# A nanobody interface on an archaeal MoaD/ThiS family protein

## The starting complex

The starting design is a nanobody that meets its target, a MoaD/ThiS family protein from Methanomicrobiales, with all three CDR loops and part of its framework.

Target sequence: MPERNKRGNNVIKIRIRAFARFREIFGEETELSVPDGTTLAGALAEFAARSPEGRGALYEPGGALHRYVVLMKNGARIGHASAGADVLREGDELVVYPPVAGG

Starting nanobody: QVQLQESGGGLVQAGGSLRLSCAASGTTISKYDMGWYRQAPGKERELVAGILPGGMTIYADSVKSRFTISRDNAKNTVYLQMNSLKPEDTAVYYCAALGSSSYGPDYWGQGTQVTVSS

The predicted pose of the binder on its target:
Amino acid sequence: MPERNKRGNNVIKIRIRAFARFREIFGEETELSVPDGTTLAGALAEFAARSPEGRGALYEPGGALHRYVVLMKNGARIGHASAGADVLREGDELVVYPPVAGG
Amino acid sequence: QVQLQESGGGLVQAGGSLRLSCAASGTTISKYDMGWYRQAPGKERELVAGILPGGMTIYADSVKSRFTISRDNAKNTVYLQMNSLKPEDTAVYYCAALGSSSYGPDYWGQGTQVTVSS
Repeated sequence: MPERNKRGNNVIKIRIRAFARFREIFGEETELSVPDGTTLAGALAEFAARSPEGRGALYEPGGALHRYVVLMKNGARIGHASAGADVLREGDELVVYPPVAGG
Repeated sequence: QVQLQESGGGLVQAGGSLRLSCAASGTTISKYDMGWYRQAPGKERELVAGILPGGMTIYADSVKSRFTISRDNAKNTVYLQMNSLKPEDTAVYYCAALGSSSYGPDYWGQGTQVTVSS
């Protein structure tokens, strides 16, 4: 299995798990290989780019993460503002799920 | 009509254990993502544990290794085994069923209080 991208840079493997409506769009779990140094925001952008439906589920038309997306890394909730600075490591688990909406 | 009913809450000393149950009626839970959420006074309701139809589980960092979510499809029931309880675990615990059609759980239980004393 390749451990590097085409330019010879190290890659890391992460898992993105999807809950509820995101599971129907993305499946339960996706393994993603990204360059070492990739942020949570960068990994989500790569993940979303796999389909127009996925991009629409995760992002508003202006490019911001959709307000109805909750992010978790290794069980810790990550705010949208923090996602651009959150550097991923090999084996990190990301979860995307809907917020608690009033019923 | 889908209903979720939690049970098993109560008062327990720190270090103790409780098992919460969520009995469902009006549907079969085998195809739902099921979740346990909790809400402490003055805090937002948060996901504690989730279990997907295939059996994959998700846990909040604050409860990893101490809490275990499971389901028994034959009994149409979801469980939360809570071990090594801490005062910080004090909250109302809610069972939820997550469908495909909305921005949140489709169904909620009424909640069960868990109080952990030192």

Residues are numbered sequentially along each chain, not by an antibody scheme. CDR1 and CDR2 lie against the target's strands and its helical Arg23, CDR3 reaches target Arg21, Glu24 and Tyr68, and framework residues Tyr37, Arg45 and Trp108 gather around Val100 in the target's tail.

All structures and effects described here come from computational prediction, and none has been measured. Each round mutates the binder and compares the variant with the parent, the best design up to that point.

## CDR1 and CDR2 at target Arg23

The first round makes Asp33Gln + Pro53Gln. Binder Asp33 forms a salt bridge with target Arg23, hydrogen-bonds to the Ala20 backbone and touches Phe19, while Pro53 rests against the same arginine. The pair is classed as strongly affinity-reducing in the prediction. No reliable pose emerges. Losing the charge that complements Arg23 is a plausible cause, but the two mutations cannot be separated.

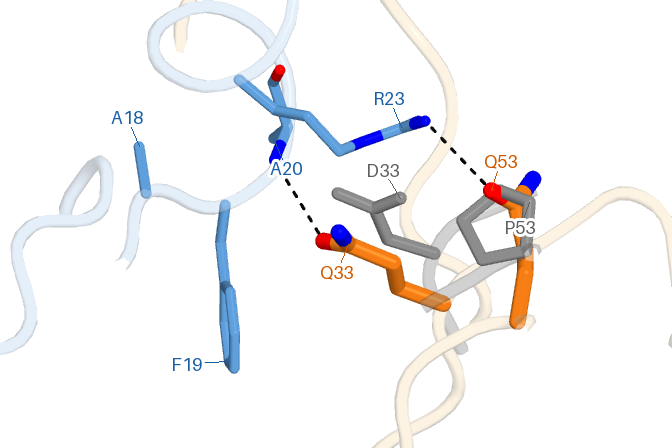
Asp33Gln + Pro53Gln near target Phe19, Ala20 and Arg23, with old side chains in gray, new ones in orange and target residues in blue. These views use one predicted model apiece and draw its polar contacts as dashes; the description keeps to bonds found in a majority of the models.

## CDR3 beside the target's helices

Tyr103Val replaces a binder ring that lies against target Arg21 and Tyr68. Scored against the target, the variant shows a loss in predicted affinity. Its placement is uncertain, though a valine may simply be too short to reach Tyr68.

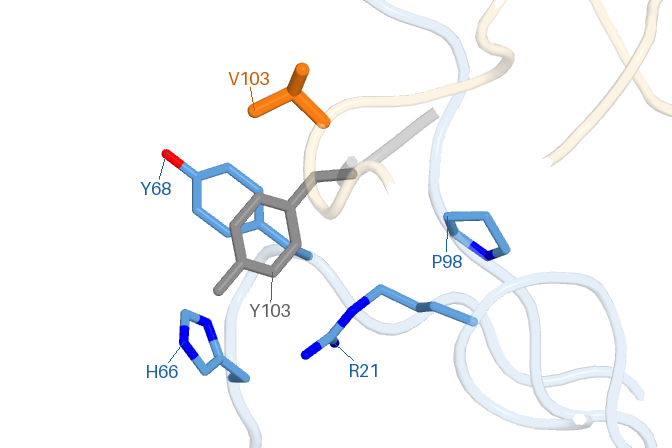
Tyr103Val near target Arg21, His66, Tyr68 and Pro98.

Ser102Tyr alters the neighbouring binder residue, which only grazes target Arg21. The expectation is that it strengthens binding greatly, and the variant becomes the parent. The tyrosine contacts target Arg21, Phe22, Ile25, Ala57 and Tyr68, apparently filling a largely nonpolar pocket that serine leaves empty. Elsewhere, binder Ile58 gains target Arg17, while Leu52 leaves Arg23 and Ser100 keeps only its hydrogen bond to Glu24.

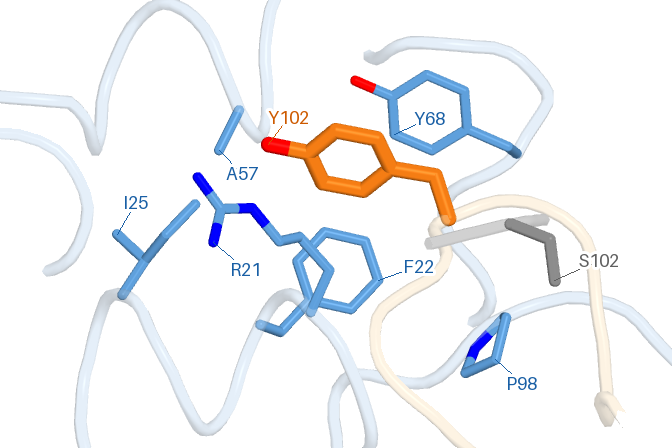
Ser102Tyr among target Arg21, Phe22, Ile25, Ala57 and Tyr68, with the old binder laid onto the new pose.

Tyr103Phe removes the hydroxyl from a ring that now touches only target Tyr68. The prediction classes it as affinity-neutral, and the parent stays. Phenylalanine keeps Tyr68, touches target Gly103 and makes a backbone hydrogen bond with target Gly102. Together with the valine result, this suggests that the ring matters and the hydroxyl does not.

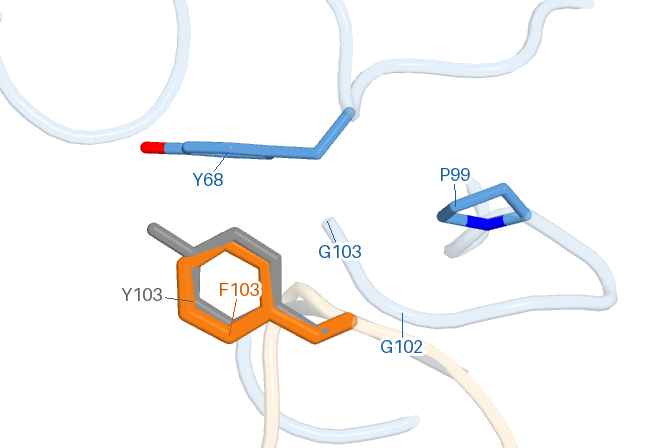
Tyr103Phe near target Tyr68, Pro99, Gly102 and Gly103.

Tyr102Asn puts a small amide in place of the ring lodged between target Arg21, Phe22, Ile25, Ala57 and Tyr68. The variant suffers a large loss in computed affinity. Asparagine only brushes Arg21, presumably leaving the pocket vacant again, and binder Ile58 loses target Arg17.

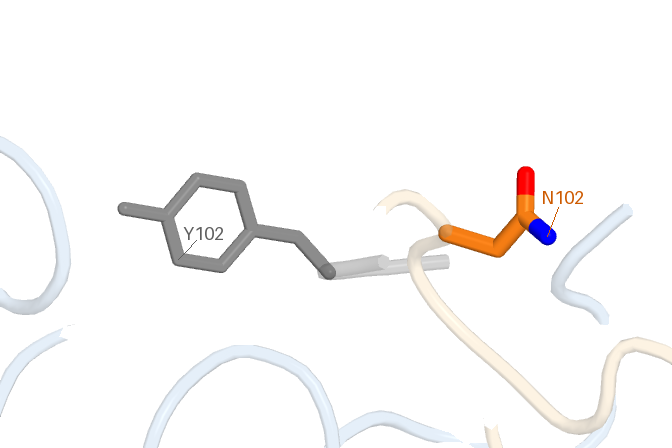
Tyr102Asn, with the old binder laid onto the new pose and no target residue close enough to be drawn.

Tyr102Asp exchanges the same pocket-filling ring for a carboxylate. It is expected to weaken binding severely. Aspartate forms a salt bridge with target Arg21 but reaches none of the other pocket residues, and binder Lys64 loses its hydrogen bond to the target Asn74 backbone. An ion pair seems a poor substitute for burying an aromatic ring here.

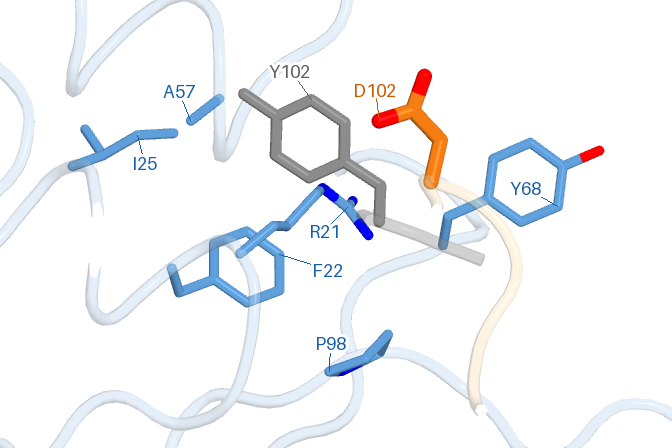
Tyr102Asp among target Arg21, Phe22, Ile25, Ala57 and Tyr68.

## CDR2 against the target's strands

Ile58Leu rearranges a binder side chain that covers target Arg17, Phe19 and Val95. It falls in the affinity-reducing class of predictions. Leucine keeps Phe19 and Val95 but loses Arg17, and binder Leu47 and Leu98 both slip off Phe19. Since the two isomers are equal in size, shape is the likely issue, perhaps the loss of branching next to the backbone.

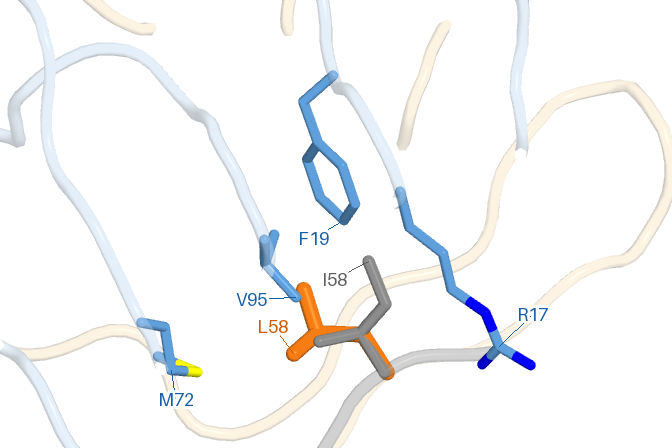
Ile58Leu near target Arg17, Phe19, Met72 and Val95.

Met56Val + Ile58Val shortens two binder residues, the methionine lying against target Arg17 and Glu29 and the isoleucine against Arg17, Phe19 and Val95. The pair yields a gain in modelled affinity and is carried forward in the new parent. Val58 keeps all of isoleucine's partners, while Val56 trades Glu29 for Glu28 and makes a backbone hydrogen bond to it. Binder Leu47 leaves Phe19. Compact, β-branched side chains may let CDR2 settle closer to the target, although neither mutation can be credited alone.

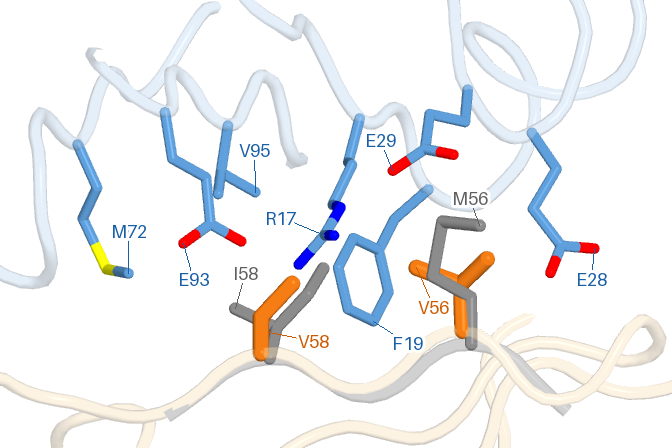
Met56Val + Ile58Val near target Arg17, Phe19, Glu28, Glu29 and Val95.

## CDR3 around target Ala20 and Glu24

Ser100Glu replaces the binder serine that hydrogen-bonds to target Glu24. The expectation is weaker binding. The new glutamate lies against Glu24 without that bond, and repulsion between the two carboxylates probably accounts for the loss.

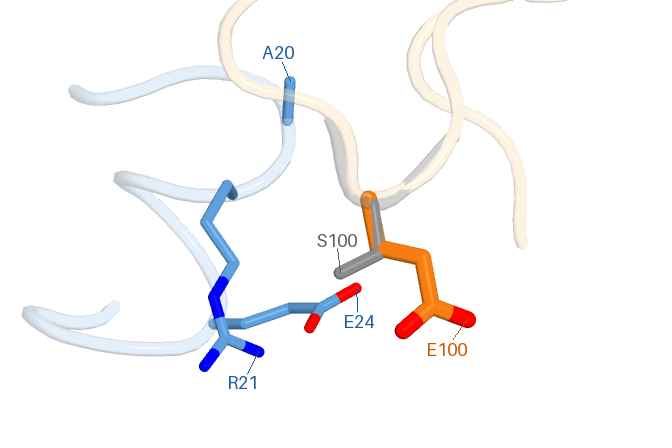
Ser100Glu near target Ala20, Arg21 and Glu24.

Leu98Phe enlarges a binder residue seated against target Phe19, Ala20 and Pro98. Its predicted class is affinity-neutral, so leucine is retained. The ring keeps all three partners. CDR3 gains backbone hydrogen bonds to target Arg21 and Pro99, while binder Arg45 loses target Val100. The patch appears to accept either bulky hydrophobe.

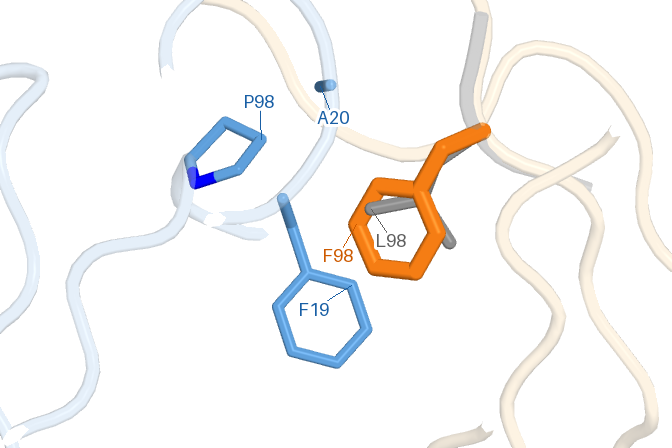
Leu98Phe against target Phe19, Ala20 and Pro98.

Ser101Phe places a ring where the binder only skims target Ala20, Arg21 and Pro98. Against the target, it registers a large loss in predicted affinity. The variant cannot be placed with confidence, so contacts offer no explanation, though there may be too little room for a ring.

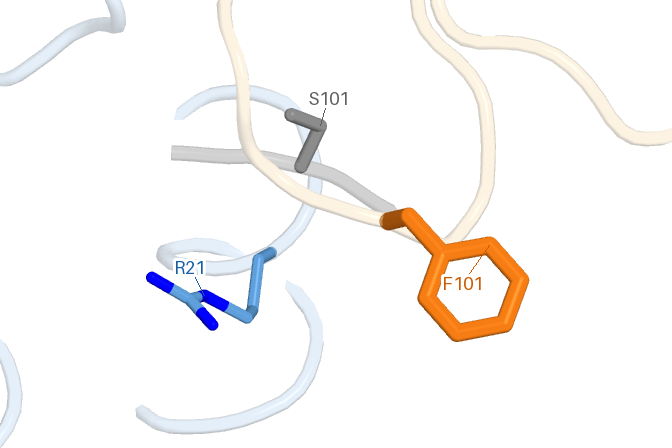
Ser101Phe beside target Arg21.

Ser100Thr adds a methyl group to the binder's hydrogen-bond partner for target Glu24. Binding is expected to remain about the same, and the parent is kept. Threonine touches Glu24 without the hydrogen bond, which suggests that this bond is dispensable when the residue is small and uncharged.

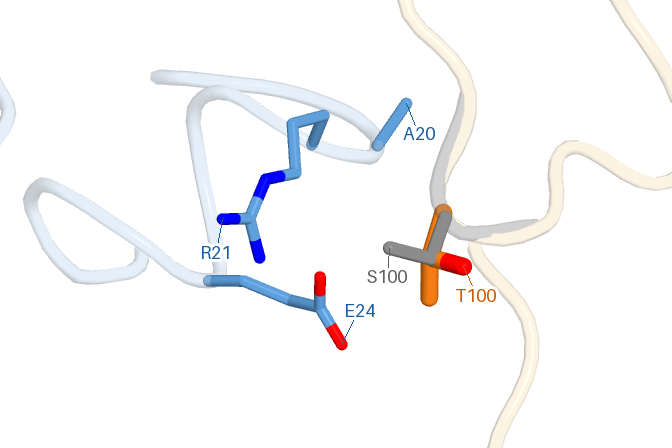
Ser100Thr near target Ala20, Arg21 and Glu24.

## The CDR loops around target Phe19

Leu52His + Pro53Tyr changes a binder leucine that touches target Phe19 and Glu28, along with the proline against Arg23. The prediction classes the pair as strongly affinity-reducing. Histidine keeps leucine's partners, adds Arg23 and hydrogen-bonds to the target Ala18 backbone, and tyrosine still meets Arg23. However, binder Val56 loses its bond to Glu28 and Leu98 leaves Phe19. Two aromatic rings may distort the loop, but these contacts do not explain the size of the loss.

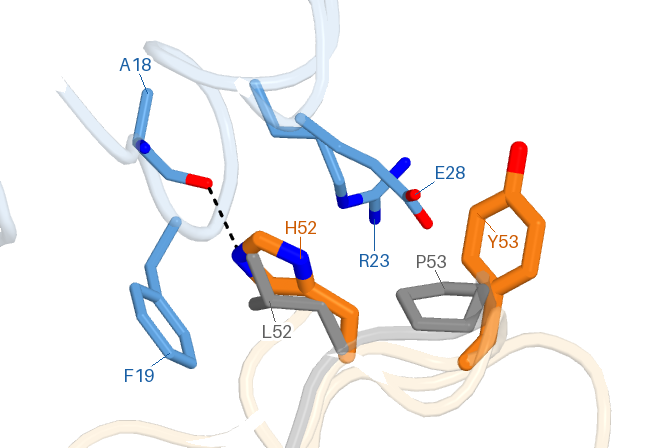
Leu52His + Pro53Tyr near target Ala18, Phe19, Arg23 and Glu28.

Val58Asp + Pro105Met alters the binder valine on target Arg17, Phe19 and Val95, and a proline in marginal contact with target Pro99 and Val100. The variant shows a steep fall in computed affinity. No dependable pose is found. A carboxylate against Phe19 and Val95 would be costly to bury, although removing the proline could also unsettle CDR3.

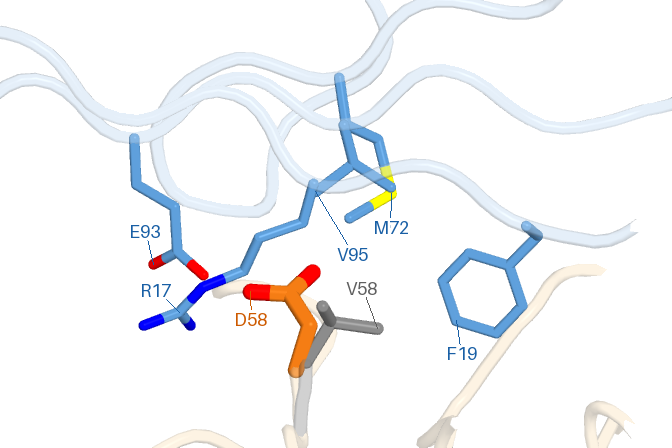
Val58Asp near target Arg17, Phe19, Met72, Glu93 and Val95, with the variant laid onto the earlier design's pose.

Lys31Trp + Leu98Met changes a binder lysine at the fringe of target Arg23 and the leucine on target Phe19, Ala20 and Pro98. The pair is expected to weaken binding. Tryptophan stays peripheral, and methionine retains only Phe19. Thinner coverage of this patch is a reasonable explanation, though the tryptophan may contribute.

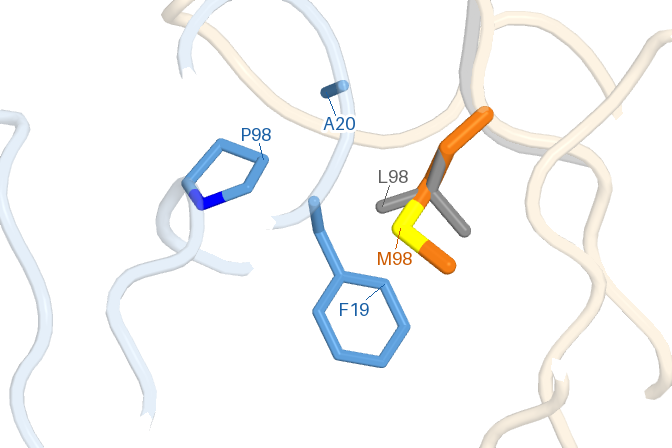
Leu98Met near target Phe19, Ala20 and Pro98.

Leu52Thr introduces a smaller, polar residue where the binder meets target Phe19 and Glu28. It is classed as affinity-neutral in the prediction and is not adopted. Threonine keeps both partners, adds Arg23 and hydrogen-bonds to Glu28, while binder Tyr37 bonds to target Tyr97. Binder Val58 trades Arg17 for Met72 and Tyr97, Val56 loses its bond to Glu28, and Leu98 leaves Phe19. The gains and losses appear to cancel.

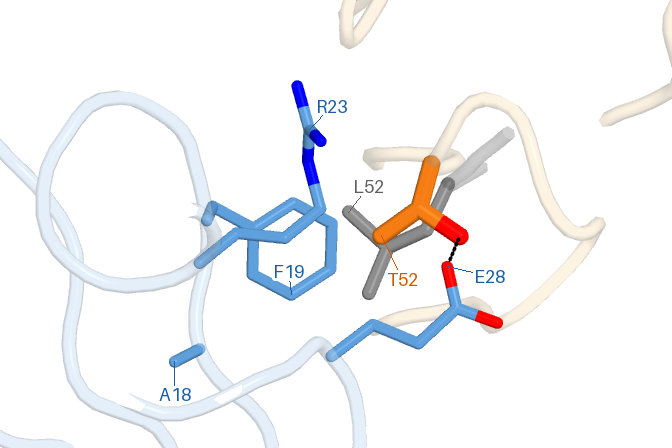
Leu52Thr near target Ala18, Phe19, Arg23 and Glu28.

Ser100Val + Ser101Asp replaces two binder serines, one bonded to target Glu24 and the other just reaching target Ala20, Arg21 and Pro98. The result is a large loss in modelled affinity. Valine touches Glu24 without a hydrogen bond, and aspartate forms no salt bridge with Arg21. Because threonine is tolerated without that bond, an unpaired charge at position 101 is a plausible cause, but it is not tested alone.

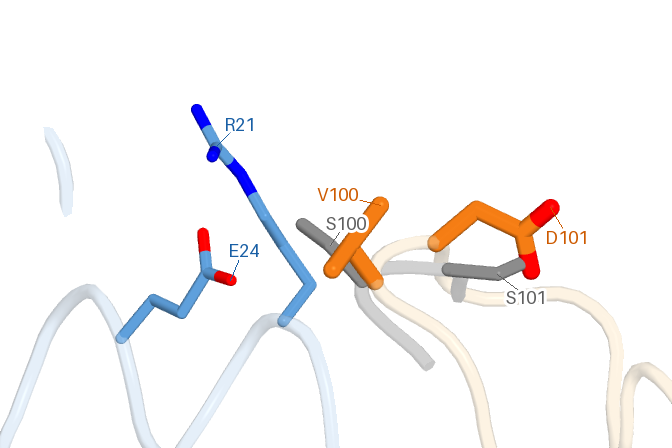
Ser100Val + Ser101Asp near target Arg21 and Glu24.

Leu98Ser shrinks the binder residue covering target Phe19, Ala20 and Pro98. The expectation is much weaker binding. Serine makes only glancing contact with Ala20 and Arg23, and a new backbone hydrogen bond from binder Gly99 to Arg23 does not seem to compensate. As the other variants here suggest, the patch appears to need broad nonpolar cover.

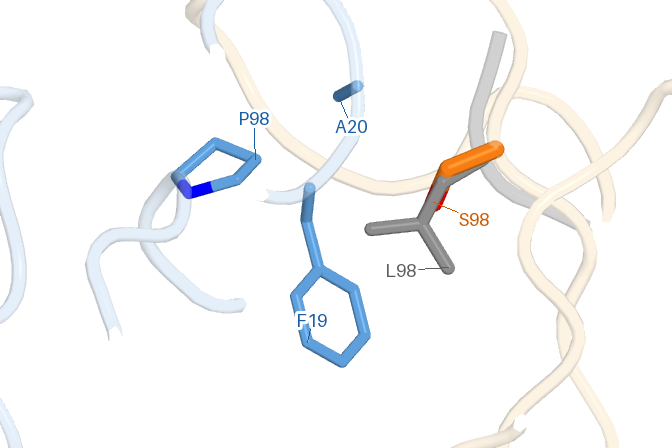
Leu98Ser near target Phe19, Ala20 and Pro98.

## The resulting interface

The best design carries Met56Val + Ile58Val + Ser102Tyr. It is predicted to bind far better than the starting nanobody, and its interface is modelled with confidence.

Final nanobody: QVQLQESGGGLVQAGGSLRLSCAASGTTISKYDMGWYRQAPGKERELVAGILPGGVTVYADSVKSRFTISRDNAKNTVYLQMNSLKPEDTAVYYCAALGSSYYGPDYWGQGTQVTVSS

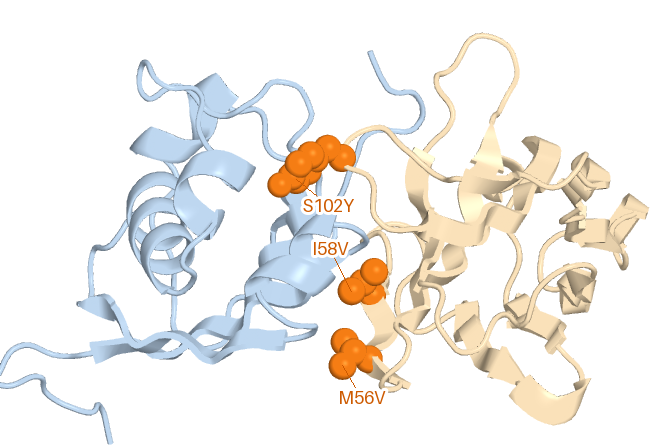
The whole final complex, with the target in pale blue, the binder in pale orange and side chains that differ from the start as orange spheres.

The predictions most clearly favor tyrosine at binder position 102, in the pocket formed by target Arg21, Phe22, Ala57 and Tyr68. They also favor an aromatic ring at 103 against Tyr68, and leucine or phenylalanine at 98 over Phe19, Ala20 and Pro98. In CDR2, the preferred pair is valine at 56 and 58, lying along target Arg17, Phe19 and Val95 while the loop's backbone bonds to Arg17 and Glu28. Position 52 accepts leucine or threonine. Asp33 and Pro53 are best kept at target Arg23, although the evidence comes only from paired mutations.

Binder position 100 does best with serine or threonine, and 101 with serine. The predictions disfavor small polar residues at 98 or 102, even one that offers a salt bridge, as well as a negative charge beside target Glu24, a bulky ring at 101, valine at 103 and leucine at 58.